# Nanobody substitutions against a Moraxella DUF5376 family protein

Target, a DUF5376 family protein from Moraxella (possibly one domain of it): MNINFFYKESETFKDGVFRPIAVCDGINKNYEIFCEYISELDIEFTKNIICNINESNFSFNISSESWGCEIDGDFIKIYFLYDEENPDYTSFISLNDFKFIINAWMDFLVKEDRNGVRLSLNSP

Starting nanobody, numbered sequentially along the chain: QVQLQESGGGLVEAGGSLRLSCLGSGLPFVSFIAGWFRQAPGKEREFVASIGSRGRGTNYADSVKGRFTISRDNAKNTVYLQMSSLKPEDTAVYYCAGERKYGDAVWGQGTQVTVSS

Co-folded model of the target and the binder:
Amino acid sequence: MNINFFYKESETFKDGVFRPIAVCDGINKNYEIFCEYISELDIEFTKNIICNINESNFSFNISSESWGCEIDGDFIKIYFLYDEENPDYTSFISLNDFKFIINAWMDFLVKEDRNGVRLSLNSP
Amino acid sequence: QVQLQESGGGLVEAGGSLRLSCLGSGLPFVSFIAGWFRQAPGKEREFVASIGSRGRGTNYADSVKGRFTISRDNAKNTVYLQMSSLKPEDTAVYYCAGERKYGDAVWGQGTQVTVSS
Repeated sequence: MNINFFYKESETFKDGVFRPIAVCDGINKNYEIFCEYISELDIEFTKNIICNINESNFSFNISSESWGCEIDGDFIKIYFLYDEENPDYTSFISLNDFKFIINAWMDFLVKEDRNGVRLSLNSP
Repeated sequence: QVQLQESGGGLVEAGGSLRLSCLGSGLPFVSFIAGWFRQAPGKEREFVASIGSRGRGTNYADSVKGRFTISRDNAKNTVYLQMSSLKPEDTAVYYCAGERKYGDAVWGQGTQVTVSS
């Protein structure tokens, strides 16, 4: 399982704006939805997520604009805010994978790495 | 399948305003880069405005800068184009478009905007 971070200009709009995106290689829906969630996170919000997880004692909403995100024991539940009960739009990611990937996303955004980043995961 | 449906076109006098809407269906449109193109009779389709999935990263053609504003309402799965200070040269069919990082562009059927002098 691999997740790729890179900057992309829209092929349709060709607007000169390169936007950071996260894309999952393969067929794991949990990580596909997680990549949709990550792609909505800017530097400031990503930093706040990391800080709140590290402190564990603070309530902080870690939901993105479109995706609800809740800590549930050792797992993170991600769900679509505008269809919350639809299992096709629901993802469960281990807290350890969430932490690893979100920190990598922060590093990627801070560096503005135009060559991209590839993360290898052991998840099935 | 994602489908896009434009509305809000019509006839308006020069100097007037219109608000176009683009409603997505089939999948969450909120994760798309979205925007508007227009095509006047006998001309090529041209870019008007775009907006990123979080409503950030807006861009405008020079010909509409300062007069048009693109926005989105993710709760309604809708993208808007507020057009102000309309000119006869803004007369065109306006097309909504969306692009997801895994797929090809999706286009609406278009809505006519006619600006009379």

All structures and outcomes here were computed predictions, and none was measured in a laboratory.

## Gly26→Phe/Gly55→Glu

In the starting binder, the first reference, Gly26 in CDR1 grazed target Tyr89, and Gly55 in CDR2 had no steady contact. The candidate was predicted to perform like the reference, which was kept. Phe26 hydrogen-bonded to Tyr89 through its backbone, binder Ser31 gained a hydrogen bond to target Glu36, and Glu55 stayed unengaged. Neither new side chain found a partner, which may explain the tie.

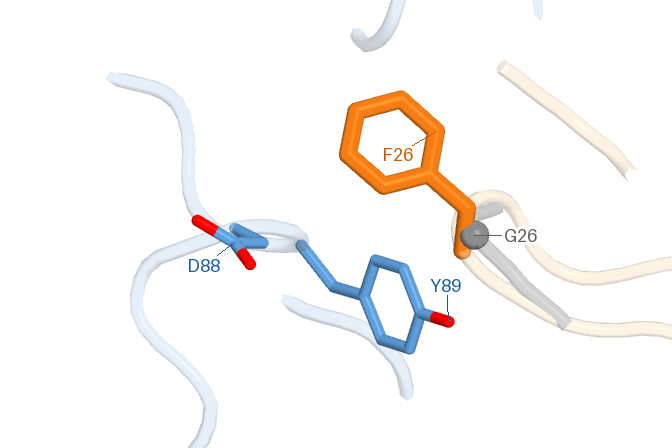
Gly26→Phe near target Asp88 and Tyr89, with the old binder laid onto the new pose, the old side chain gray, the new orange and target residues blue. Throughout, dashed lines are the polar contacts of just the one model drawn; the discussion ignores those that don't recur across predictions.

## Leu27→Met/Gly35→Val/Glu99→Tyr

In CDR1, Leu27 rested against target Tyr89 and Gly35 brushed target Phe13, while Glu99 in CDR3 hydrogen-bonded to the target's Ser10–Thr12 loop. This variant showed a loss in predicted affinity and could not be placed confidently. Tyrosine cannot reproduce a carboxylate's several hydrogen bonds, a plausible cause, though three positions changed together.

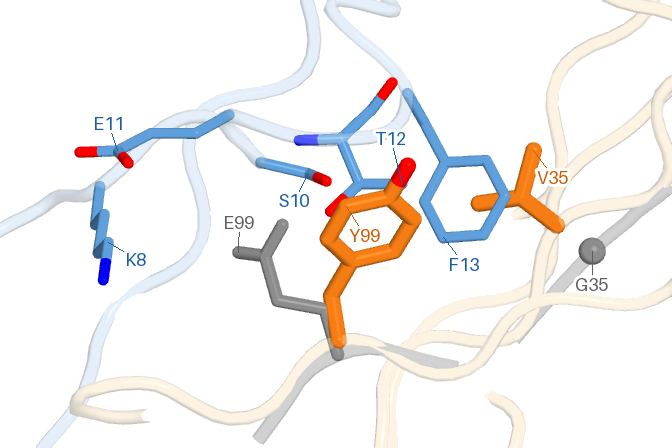
Glu99→Tyr/Gly35→Val near target Ser10, Thr12 and Phe13, with the variant laid onto the earlier pose.

## Ile33→Arg/Ser53→Arg/Arg54→Tyr

Ile33 in CDR1 lay against target Ser10, Phe13 and Arg19. In CDR2, Ser53 skimmed target Glu65, and Arg54 contacted Glu40 and formed salt bridges with Asp42 and Glu65. Modelled binding was diminished, and no reliable pose emerged. Arg33 may have put a long, positive side chain unfavorably close to target Arg19.

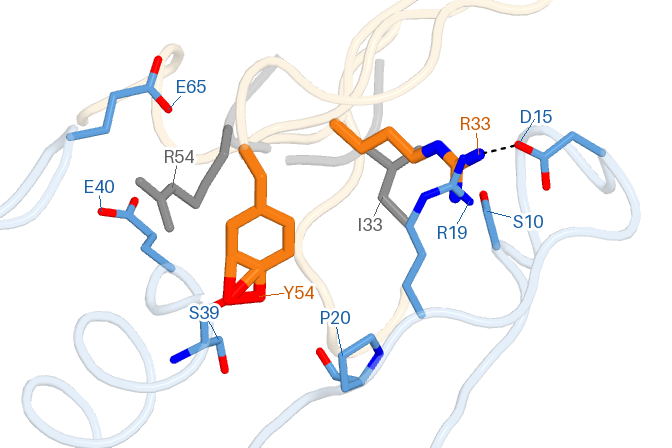
Arg54→Tyr/Ile33→Arg with target Arg19, Glu40 and Glu65.

## Gly35→Ile/Gly57→Asp

Gly35 sat at the edge of target Phe13, and the backbone of Gly57 in CDR2 hydrogen-bonded to target Arg19. For this candidate, predicted association was disfavored relative to the reference. With the pose uncertain, crowding by Ile35 and a backbone disturbed by Asp57 both remained possible.

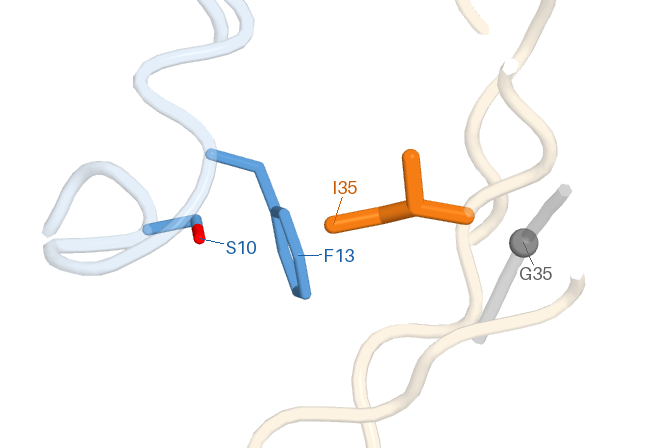
Gly35→Ile beside target Ser10 and Phe13.

## Gly35→Val/Arg54→His/Lys101→Tyr

Gly35 brushed target Phe13, and Arg54 paired with target Asp42 and Glu65. Lys101 in CDR3 contacted target Ile21, Ala22 and Ser39 and formed a salt bridge with Glu36. The likely effect was binding neither stronger nor weaker, so the reference stood.

The pose shifted: Val35 settled against target Thr12 and Phe13, His54 hydrogen-bonded to Glu40 and Ser66, and Tyr101 lay against Val23. New contacts apparently offset the lost salt bridges. Valine could thus fit at position 35, making it a less likely cause of the earlier loss.

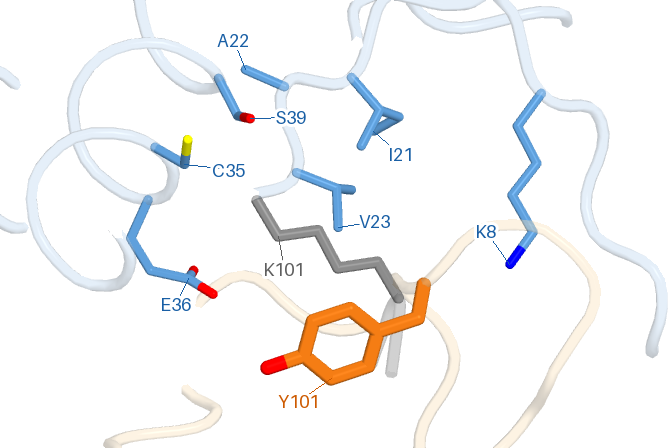
Lys101→Tyr among target Lys8, Val23, Glu36 and Ser39.

## Arg54→Ile/Glu99→Ile

Arg54 engaged the target's acidic Glu40, Asp42 and Glu65, while Glu99 gripped its Ser10–Thr12 loop. With both isoleucines present, the binder's hold was expected to loosen, and no dependable pose was found. Since Arg54 had already been replaced without net cost, the missing hydrogen bonds of Glu99 seemed the likelier cause.

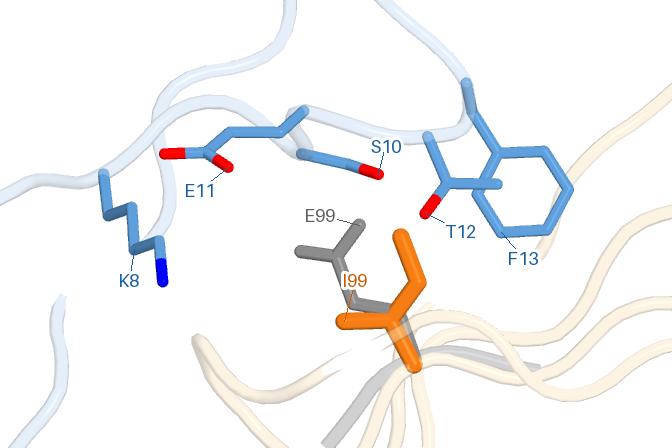
Glu99→Ile near target Ser10, Glu11 and Thr12, with the variant laid onto the earlier pose.

## Gly55→Leu/Glu99→Val

Gly55 had no lasting contact, whereas Glu99 bonded to target Ser10, Thr12 and the Glu11 backbone. The candidate underperformed the reference in the prediction, and its placement was uncertain. Position 55 had tolerated glutamate, so suspicion again fell on position 99, where valine offered the loop no polar partner.

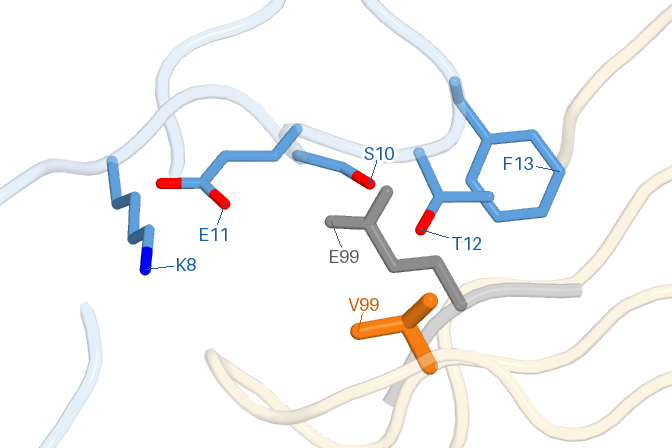
Glu99→Val beside target Ser10, Glu11 and Thr12.

## Ala34→Met/Gly55→Arg

Ala34 in CDR1 only grazed target Phe13, and Gly55 was unengaged. This variant showed a gain in predicted affinity and became the reference. Met34 still only grazed Phe13 and Arg55 found no steady partner, so the contacts did not explain the gain. Methionine may have supported the loop from inside, or arginine may have complemented the acidic surface.

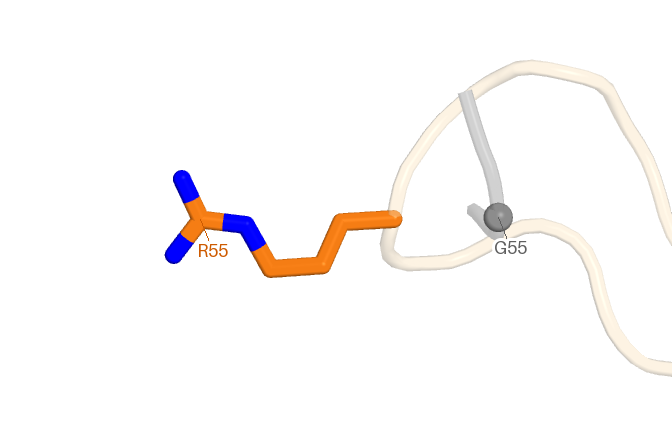
Gly55→Arg, with no target residue close enough to be drawn.

## Gly52→Ser/Arg100→Asn/Lys101→Arg

Gly52 in CDR2 and Arg100 in CDR3 had no steady contacts. Lys101 lay against target Ile21, hydrogen-bonded to the Ala22 backbone and paired with Glu36. Modelled binding was enhanced, and all three substitutions were carried forward.

Arg101 kept the Ala22 bond and spread across target Val23, Cys35 and Glu36, though the salt bridge disappeared and binder Tyr102 left Val23. Ser52 lightly touched target Arg19, and Asn100 stayed free. Arginine's broader end may have helped, but its contribution was not isolated.

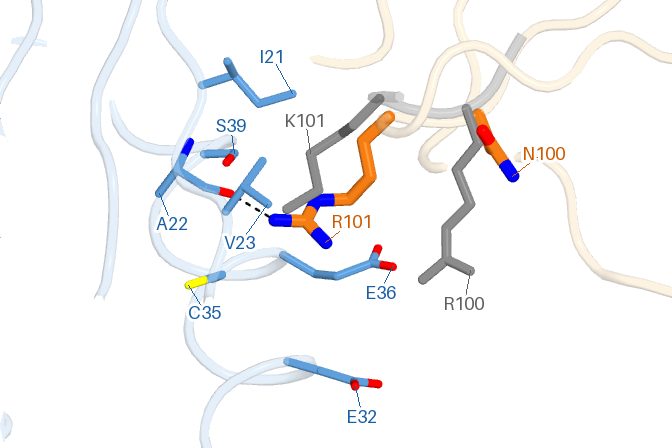
Lys101→Arg/Arg100→Asn near target Ala22, Val23, Cys35 and Glu36.

## Ser31→Leu/Gly57→Ser

Ser31 in CDR1 skimmed target Glu36, Glu40 and Ser66, while Gly57 no longer made steady contact. Predicted association was on par with the reference, and neither substitution was kept. Leu31 reached target Phe80 and Ser57 stayed unengaged. Binder Arg101 gained contacts, but binder Val30 left target Ser66 and binder Asn59 left target Val17, perhaps cancelling the benefit.

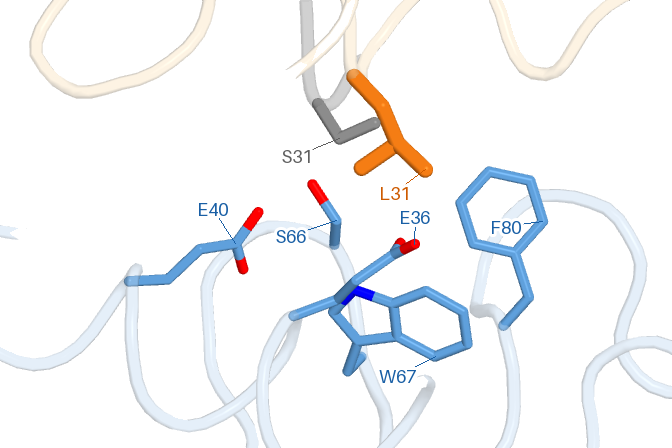
Ser31→Leu near target Ser66, Trp67 and Phe80.

## Arg54→Asn/Arg56→Ser

In this reference, Arg54 hydrogen-bonded to the backbone of target Ser39 and leaned on Glu40, while its CDR2 neighbor Arg56 had no steady partner. The substitutions were expected to make binding neither stronger nor weaker and were not retained. Asn54 only brushed target Glu65 and Ser56 stayed free, while CDR3 gained packing on target Ile21 and Val23. Both arginines appeared dispensable here.

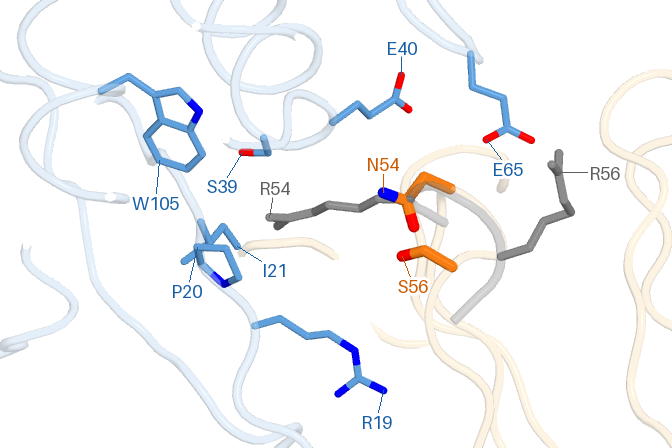
Arg54→Asn/Arg56→Ser near target Ser39, Glu40 and Glu65.

## Arg54→Pro/Arg56→Gly/Asp104→Asn

Of these binder residues, only Arg54 steadily touched the target, at Ser39 and Glu40; Arg56 and CDR3's Asp104 did not. With the substitutions present, the grip was predicted to hold, leaving the reference unchanged. Pro54 still rested on Glu40, Gly56 and Asn104 were unengaged, and binder Asn59 lost target Val17. Tolerance even of proline suggested that the bond to Ser39 mattered little.

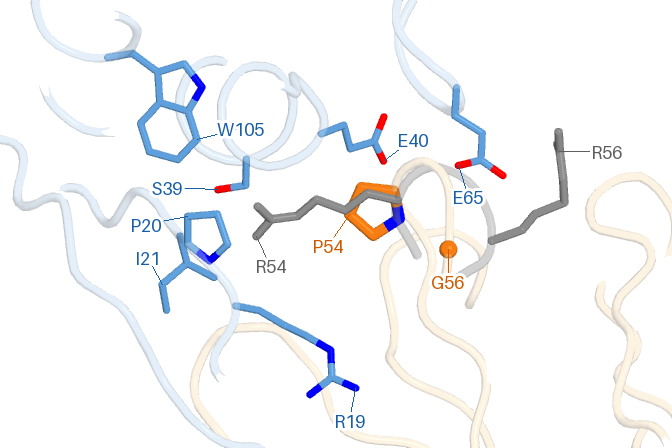
Arg54→Pro/Arg56→Gly near target Pro20, Ser39 and Glu40.

## Arg54→Ser/Arg101→Lys

Arg54 contacted target Ser39 and Glu40, and Arg101 contacted Ala22, Val23, Cys35 and Glu36. In the model, the candidate performed like the reference, which stayed. Ser54 merely grazed target Glu65, while Lys101 kept Ala22 and Val23 and restored the Glu36 salt bridge. Either long, basic residue seemed adequate, weakening the case that Arg101 drove the earlier gain.

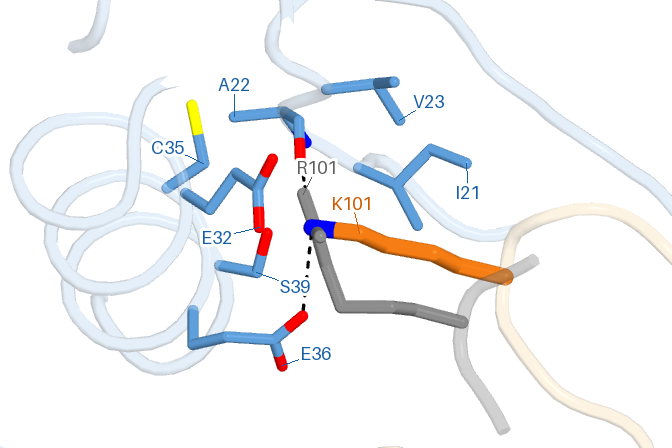
Arg101→Lys beside target Ala22, Val23 and Glu36.

## Phe29→Val/Ser31→Leu

In CDR1, Phe29 had no steady contact, and Ser31 only skimmed target Glu36, Glu40 and Ser66. This variant showed a large gain in predicted affinity and became the reference.

Leu31 now nestled against both Trp67 and Phe80 of the target, while Val29 remained unengaged. Binder Val30 and framework Arg72 reached target Glu65, the latter through a salt bridge, and binder Arg101 gained target Ile21. Leu31 had brought no gain alongside Ser57, so the smaller Val29 may have let the loop seat leucine better against the aromatic rings. Val29 was never tested alone.

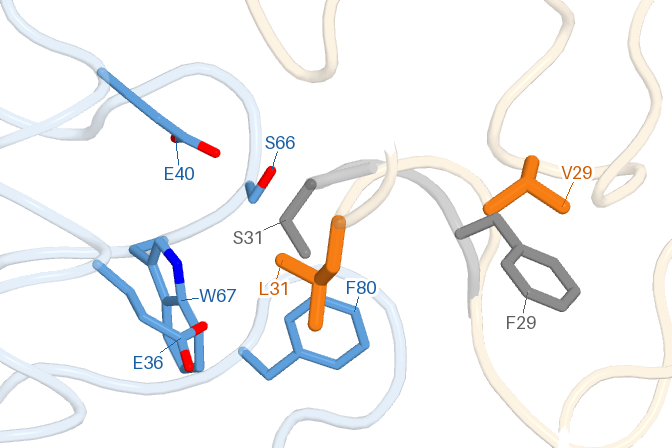
Ser31→Leu/Phe29→Val near target Ser66, Trp67 and Phe80.

## Glu99→Lys/Arg101→Asp

Glu99 hydrogen-bonded to the target's Ser10–Thr12 loop, and Arg101 contacted target Ile21, Ala22, Glu36 and Ser39. Modelled binding was greatly diminished, with no trustworthy pose. Both charges were reversed: Lys99 could not accept the loop's hydrogen bonds, and Asp101 was probably repelled by Glu36.

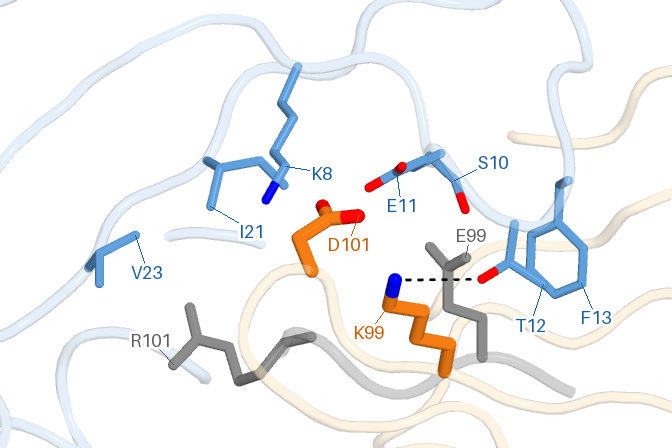
Arg101→Asp/Glu99→Lys near target Ser10, Thr12, Ile21 and Val23.

## Ile33→Val/Ser53→Asp

Ile33 lay against target Phe13 and Arg19, and Ser53 brushed target Glu40 and Glu65. Predicted association was disfavored relative to the reference, which was retained. Val33 kept both partners, Asp53 grazed Glu40, and binder Arg101 moved from target Ile21 and Ser39 toward Glu32, Cys35 and Glu36. Thinner packing by valine or an acid placed among acids could each explain the loss.

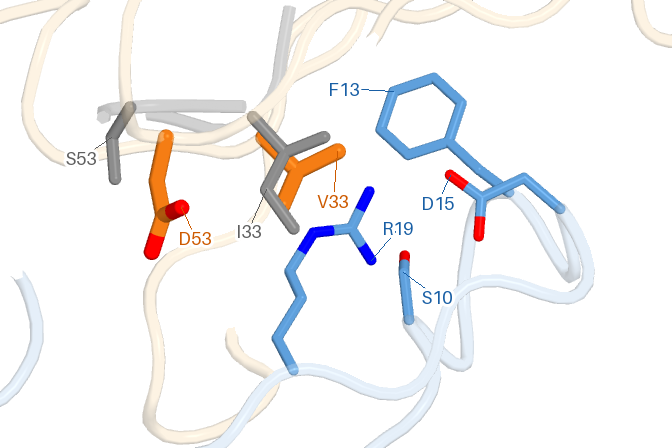
Ile33→Val/Ser53→Asp with target Phe13, Asp15 and Arg19.

## The resulting design

The best design carried Phe29→Val/Ser31→Leu/Ala34→Met/Gly52→Ser/Gly55→Arg/Arg100→Asn/Lys101→Arg. It was predicted to bind far better than the start, with moderate confidence in the interface.

Final sequence: QVQLQESGGGLVEAGGSLRLSCLGSGLPVVLFIMGWFRQAPGKEREFVASISSRRRGTNYADSVKGRFTISRDNAKNTVYLQMSSLKPEDTAVYYCAGENRYGDAVWGQGTQVTVSS

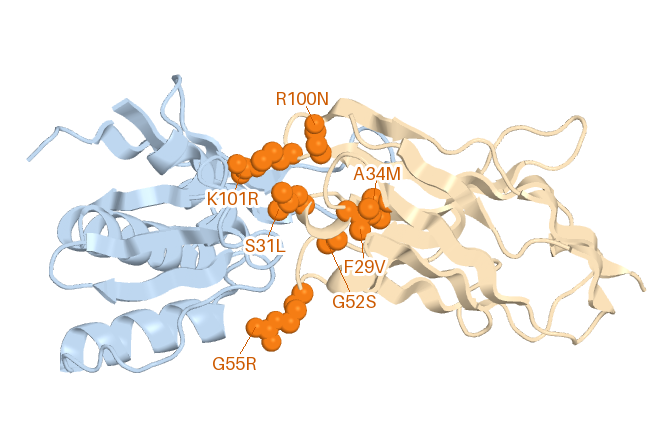
The whole final complex, with the target pale blue, the binder pale orange and side chains that differ from the start as orange spheres.

## What the predictions favored

The predictions favored keeping the target's Ser10–Phe13 loop enclosed. Binder Glu99 supplied hydrogen bonds, and every candidate replacing it lost ground, although always alongside other substitutions. The binder's hydrophobic Ile33, Phe37, Phe47, Ala97 and Trp107 surrounded target Thr12 and Phe13, while its polar Ser50 and Asn59 bonded to target Asp15.

The largest predicted gain came with binder Leu31 on target Trp67 and Phe80, accompanied by the smaller Val29. Binder Pro28 and Val30 extended this hydrophobic patch, and framework Arg72 paired with nearby target Glu65. Arginine or lysine at binder position 101 suited the surface around target Ala22 and Glu36, while tyrosine was tolerated in a shifted pose. Binder positions 54 and 56 accepted varied side chains.

The predictions argued against replacing binder Glu99 and, more tentatively, against changing Ile33 or placing acids at binder positions 53 and 101, beside the target's glutamates.